An arginine on a strand of PqqD, the pyrroloquinoline quinone biosynthesis peptide chaperone from unclassified Acidobacteriota, meets the 71-residue starting minibinder in two ways: its side chain pairs with helix 1, and its backbone hydrogen-bonds to helix 2. Every structure and binding verdict here comes from computation, not from experiment.

Target sequence: MSIPAGRPRGPSSRQRNREELTMPPELNSRPHLAPGCRLGESNQQRMLLMPVRALRLNGPSLEIVERCDGHHTVQQIILDLQKIYSKAGPQKVEQDILGYLALLQKERALDFEL

Starting binder: SEEAGWALYEKYVLPILAAKEAEQNAKEAAEEGGLDFRDNLERSVRMFHLTPEEVAGLPPELRAFIARLQQ

Predicted structure:
């Protein structure tokens, strides 16, 4: 089971790649929309647009994605959202934001820069 | 140009995706009852896709633009 780091094992290395793609983003990284992704709007509804798909954005998800501009760290996004959603538990808000950002990274909608 | 490509996208793709989203919003609005922060985020993970037939029906210049975005 031990595999040398950085070497592809051919088509059968799916498990390791999935685990790497699902790890939470670094708190000091700065997310930005990946190439081919853009914020859009139709009928007063904001969406995250990708080449052949879109995500609906609502209050919390819109606040998060608007800050994915390459200028906010993940930690700053969490702190901003905890302030906006102060009635929600702050530890839970943090974990939910991290999960959402990790999902967008897995879907290739965000890149994270240190 | 990238802005010309996005203008075509907004003209031909966005109405299709927005119609799918609007249908889902109507279902969820009928079921909403004080959703918390987590529930709202969970609704924002739902993706609305173009079908292969919808993609094939797009103008050729837009299909080429979309293919470049997928690289």

Each candidate mutates the binder and is compared with the template, the best design up to that point.

Candidate 1, F37G/V45P, is predicted to be neutral. In helix 2, glycine gives up Phe37's packing against target Pro60, Tyr85, Val93, Asp96 and Ile97, while Pro45 keeps target Leu103 and trades Tyr100 for Leu55. The contacts do not explain why so much lost packing is tolerated. The template is unchanged.

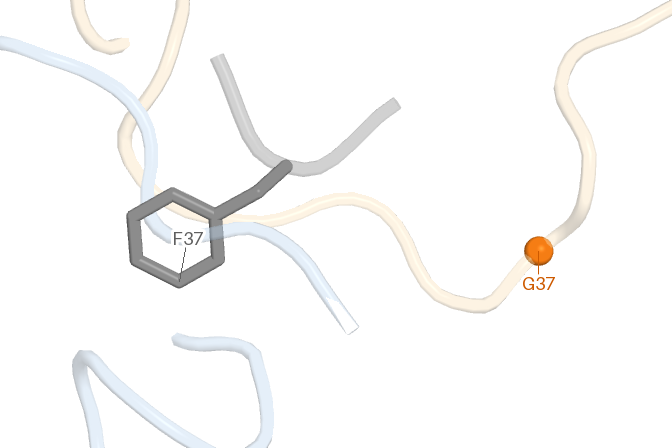
F37G, with the old binder laid onto the new pose and no target residue near enough to draw; close-ups show old side chains in gray, new ones in orange and target residues in blue. Each close-up shows one of several predicted models, with close polar atoms joined by dashes; the text follows the consensus of the predictions, so the two can differ.

Candidate 2, R38Y/I66M, ranks far lower. Binder Tyr38 lies against target Lys92 and Asp96 but cannot form the arginine's salt bridge to Asp96. In helix 4, Met66 touches target Val52 instead of Pro51. The lost charge pair is a plausible cause, though neither mutation is tested alone.

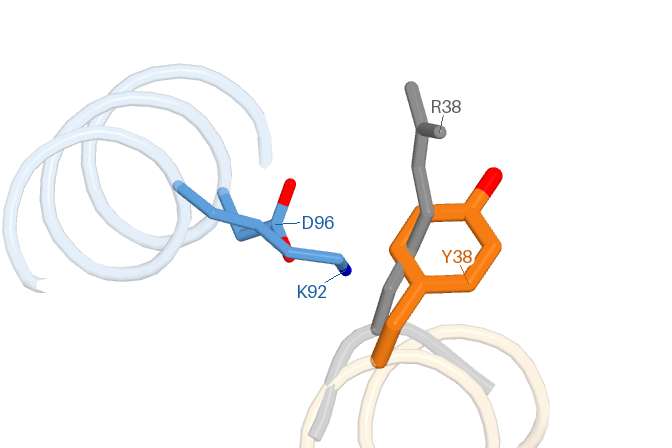
R38Y beside target Lys92 and Asp96.

With candidate 3, E10Y/H49T, predicted affinity rises. Tyr10 in helix 1 replaces a salt bridge to target Arg38 with packing against that arginine and Leu49, while loop residue Thr49 keeps the histidine's contact with target Arg53. A ring may suit this partly nonpolar patch, but the credit belongs to the pair, and both enter the template.

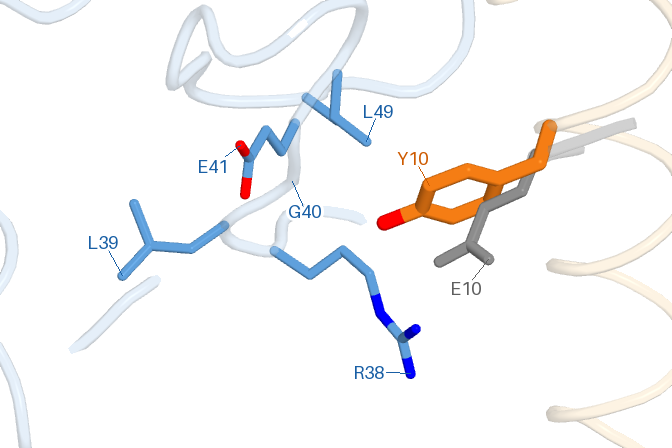
E10Y with target Arg38, Glu41 and Leu49.

Candidate 4, W6K, has much weaker predicted binding. Trp6 in helix 1 covers target Gly36, Arg38 and Leu49. Lysine loses that packing and brings a positive charge near target Arg38, so reduced burial and repulsion probably both contribute.

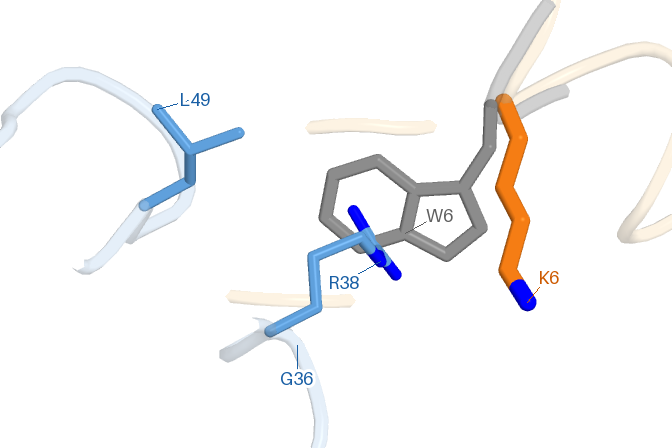
W6K near target Gly36, Arg38 and Leu49.

Candidate 5, T49H/Q70A, is inferior by the score. The restored His49 still rests on target Arg53, and Ala70 in helix 4 still reaches target Pro51. With the same partners before and after, the contacts leave the decline unexplained.

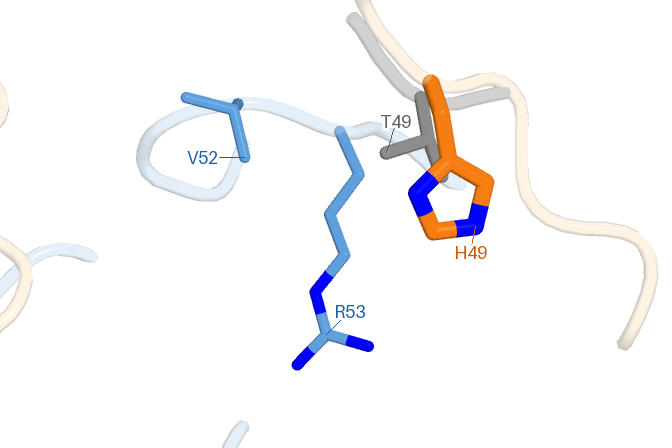
T49H next to target Val52 and Arg53.

Candidate 6, W6Q/F48W, is predicted to be strongly deleterious. The binder cannot be placed reliably, so its new contacts are unknown. In the template, loop residue Phe48 pairs its backbone with target Ala54, and Trp6 covers the patch around target Arg38. Losing the Trp6 ring would fit the W6K result, although added bulk at binder position 48 may also matter.

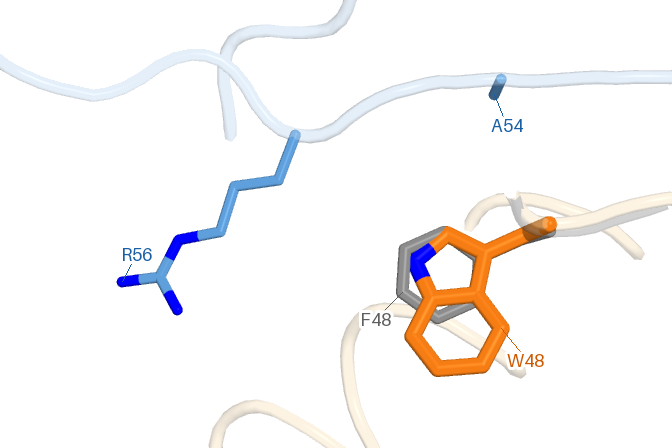
F48W with target Ala54 and Arg56.

For candidate 7, S44R/T49W, predicted affinity falls sharply, and the modelled complex is too uncertain to interpret. The template's Ser44, in helix 2, hydrogen-bonds to target Ser61 and the Arg56 backbone while nestling against Tyr100. Arginine may be too large there, but its effect cannot be separated from that of tryptophan replacing Thr49 beside target Arg53.

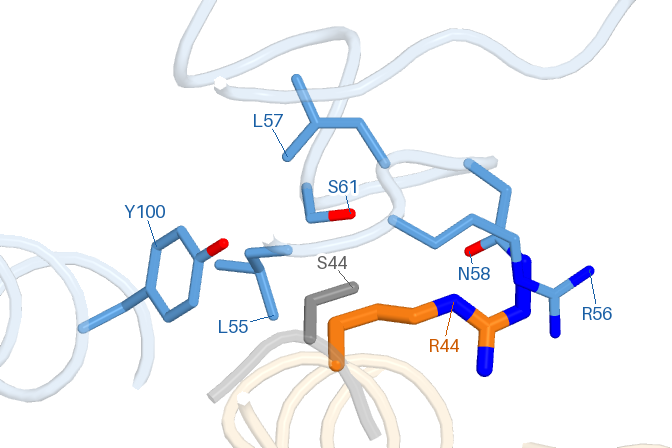
S44R among target Arg56, Asn58, Ser61 and Tyr100.

Candidate 8, L14Y/I66Y, is far inferior by the score. Tyr14 in helix 1 contacts target Met47 and Leu49 instead of Ser42, and Tyr66 reaches target Val52 as well as Pro51. Elsewhere, binder Glu21 loses its salt bridge to target Arg56, and binder Leu69 leaves target Pro51. The larger rings may push neighboring contacts out of place.

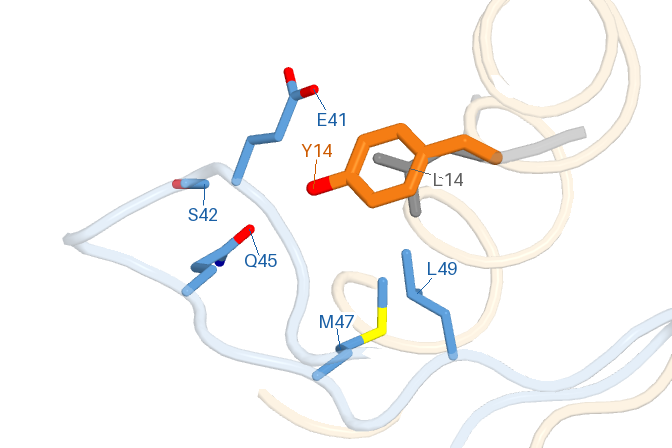
L14Y facing target Ser42, Met47 and Leu49.

Candidate 9, L17K/L69I, ranks lower. Lys17 in helix 1 keeps target Ala54 but exchanges Arg53 for Met47, perhaps avoiding a like charge. Ile69 retains target Gly36 and Pro51. Binder Trp6, Tyr9 and Leu14 each lose a packing partner, which suggests a shift of helix 1.

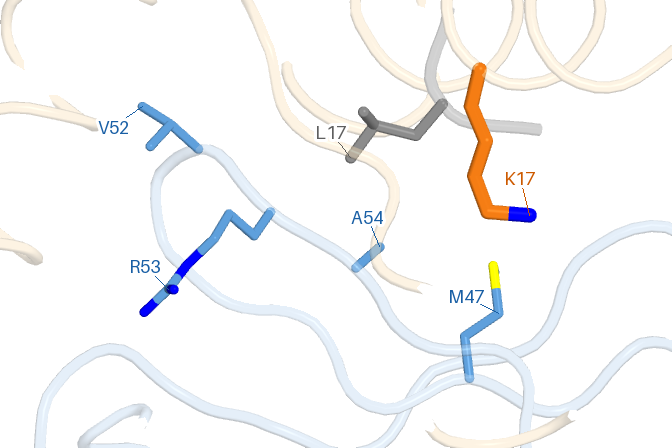
L17K with target Met47, Arg53 and Ala54.

Candidate 10, V45A/R46K, is predicted to be beneficial. Ala45 only grazes target Tyr100 and Leu103, where valine packs. In the following loop, Arg46 sits close to the like charge of target Arg56, whereas lysine merely brushes that strand. Target Arg56 gains a backbone hydrogen bond from binder Arg43 and packing from binder Phe48, though it loses its salt bridge to binder Glu21. Less repulsion and crowding may let this segment settle. Both mutations are carried forward.

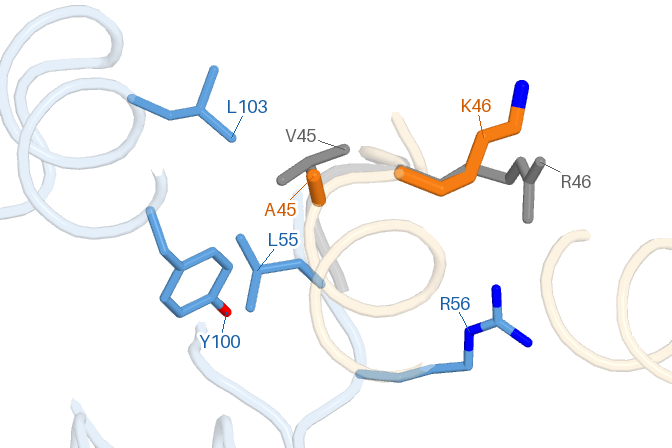
V45A/R46K alongside target Leu55, Arg56, Tyr100 and Leu103.

In candidate 11, E3W/R43W, predicted binding is weaker. Trp43 in helix 2 keeps the backbone hydrogen bond and adds packing on target Arg56, Leu57 and Asn58. Trp3 in helix 1 finds no stable partner and forfeits Glu3's salt bridge to target Arg38, a loss that may outweigh the new packing.

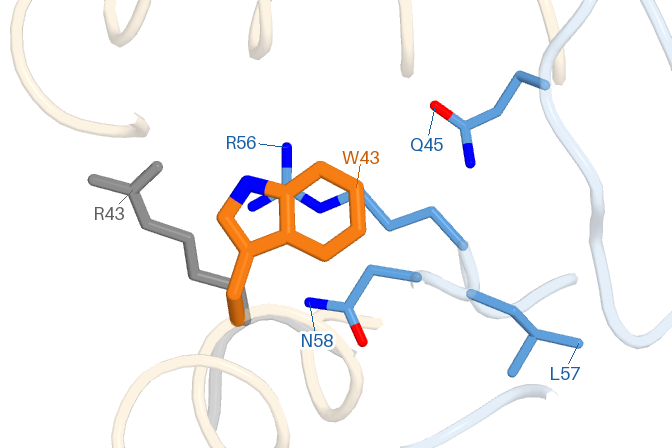
R43W beside target Arg56, Leu57 and Asn58.

Candidate 12, E21V, is superior by the score and becomes the template. Val21 in helix 1 lies against target Gln45 and Arg56, as does the glutamate, which by this stage has no salt bridge. A compact nonpolar group probably fills the space without the cost of burying a charge. Binder Tyr10 and Asn25 also gain hydrogen bonds to target Arg38 and Gln45, respectively.

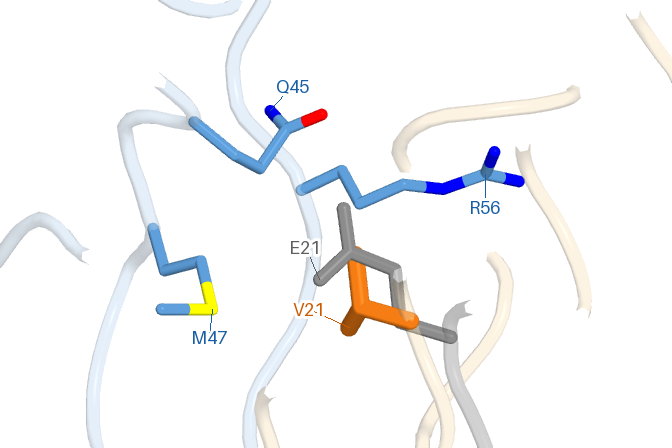
E21V with target Gln45, Met47 and Arg56.

Candidate 13, Y9R/M47R, is predicted to be deleterious. Tyr9 in helix 1 spans target Leu49, Met50 and Pro51 and hydrogen-bonds to the Met50 backbone, whereas arginine turns to target Gly36. In the loop, binder Arg47 gains a salt bridge to target Glu107 but leaves Met50 and Arg53. The new polar contacts apparently do not repay the lost packing.

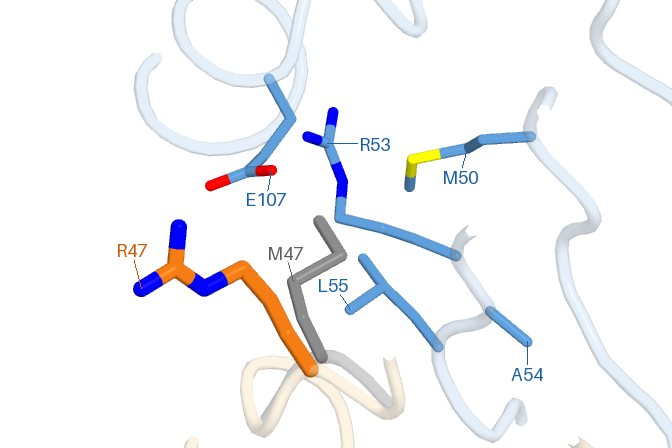
M47R near target Met50, Arg53, Leu55 and Glu107.

Candidate 14, A18I, leaves predicted affinity about level. Ala18 in helix 1 scarcely reaches target Ser42, while isoleucine contacts target Ser42, Asn43, Gln45 and Met47. Binder Leu17 loses target Ala54, possibly offsetting the gain. The template keeps alanine.

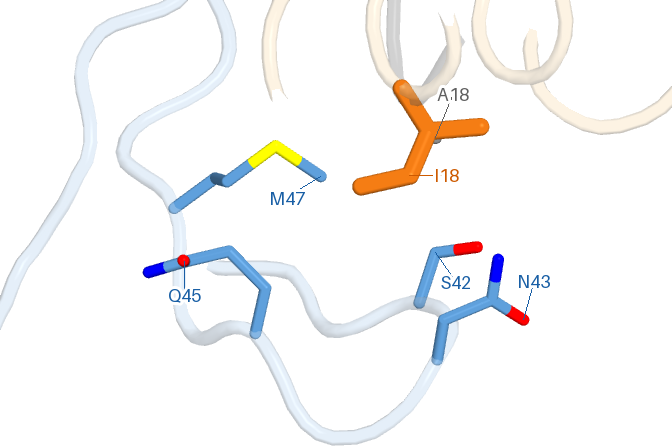
A18I facing target Ser42, Asn43, Gln45 and Met47.

With candidate 15, S44R/L69D, predicted affinity falls. Arg44 hydrogen-bonds to target Asn58, but it loses serine's bonds to target Ser61 and the Arg56 backbone and sits near that arginine's positive charge. Asp69 keeps target Gly36 but loses the nonpolar ring of Pro51. Either change could be responsible.

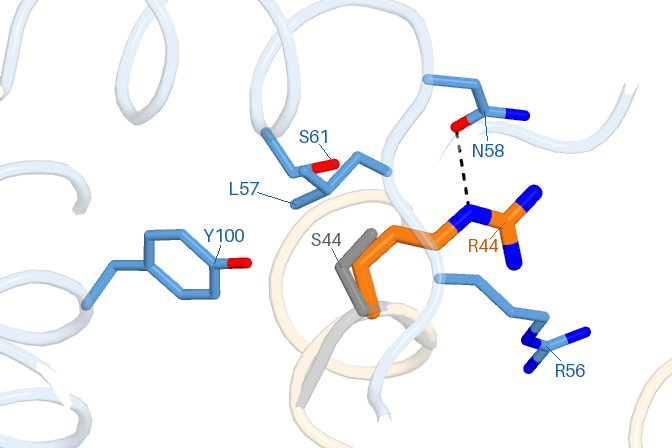
S44R with target Arg56, Asn58, Ser61 and Tyr100.

Candidate 16, V21T, ranks about even with the template. Threonine stays against target Arg56 and lets go of Gln45. Its branched shape resembles valine's, which may explain the tolerance. Val21 is retained.

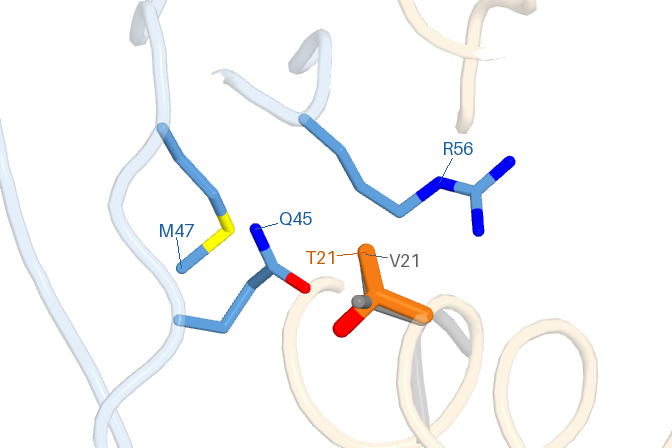
V21T next to target Gln45, Met47 and Arg56.

Candidate 17, M47L/V55Y, is predicted to be neutral. Leu47 preserves methionine's contacts with target Arg53, Leu55 and Glu107 but misses Met50. Tyr55 in helix 3 turns a glancing contact with target Val52 into packing. The effects may be small or may cancel, and neither mutation is kept.

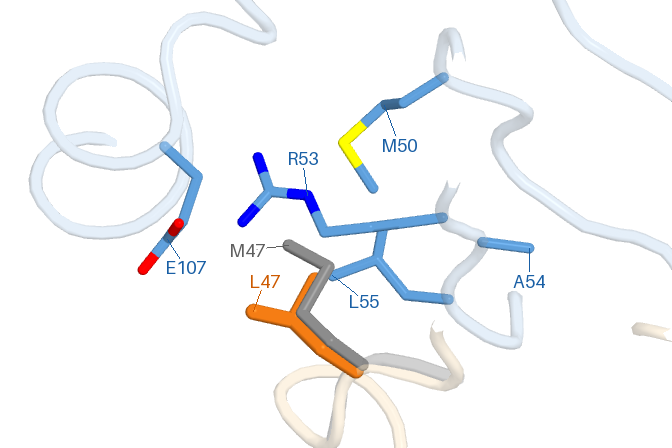
M47L among target Met50, Arg53, Leu55 and Glu107.

Candidate 18, S44I/M47W, ranks lower. Ile44 touches target Arg56 and Ser61 but has no hydroxyl to bond with them, and it loses Tyr100. Trp47 keeps methionine's partners and adds target Ala54. The missing serine bonds are a likely cause, though tryptophan's bulk cannot be excluded.

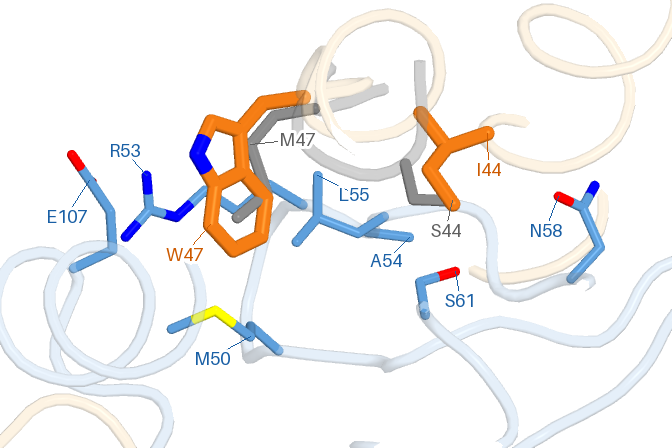
S44I/M47W with target Met50, Arg53, Ala54, Leu55, Ser61 and Glu107.

The best design overall is candidate 12, which carries E10Y/E21V/V45A/R46K/H49T. It ranks far higher than the starting binder, and its interface is predicted with confidence.

Final binder: SEEAGWALYYKYVLPILAAKVAEQNAKEAAEEGGLDFRDNLERSAKMFTLTPEEVAGLPPELRAFIARLQQ

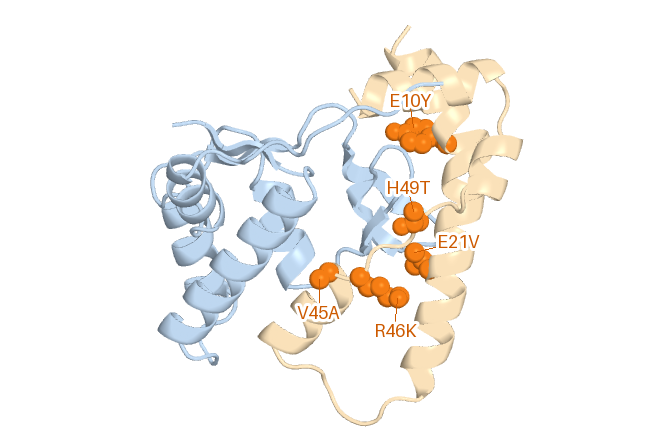
The final complex, with the target in pale blue, the binder in pale orange and side chains that differ from the start as orange spheres.

Along helix 1, the predictions favor aromatic residues at binder positions 6, 9 and 10, over target Gly36, Arg38 and Leu49 through Pro51, with the clearest evidence for Trp6. They favor leucines at binder positions 14 and 17, and a compact, uncharged valine or threonine at 21. Salt bridges join binder Glu3, Glu28 and Arg38 to target Arg38, Arg56 and Asp96, respectively.

From helix 2 onward, the favored binder has a small, hydrogen-bonding Ser44, the Ala45/Lys46 pair, methionine or perhaps leucine at 47, Thr49, and aliphatic residues at 66 and 69 against target Pro51. The backbones of binder Phe48 and Leu50 pair with target Ala54 and Val52. Binder Phe37 and Leu41 cover the target's helices, although the first appears dispensable and the second is untested. The predictions argue against bulk at binder position 44, new positive charge beside the target's arginines, and trading nonpolar packing for charged groups, with the caution that most of this evidence comes from paired mutations.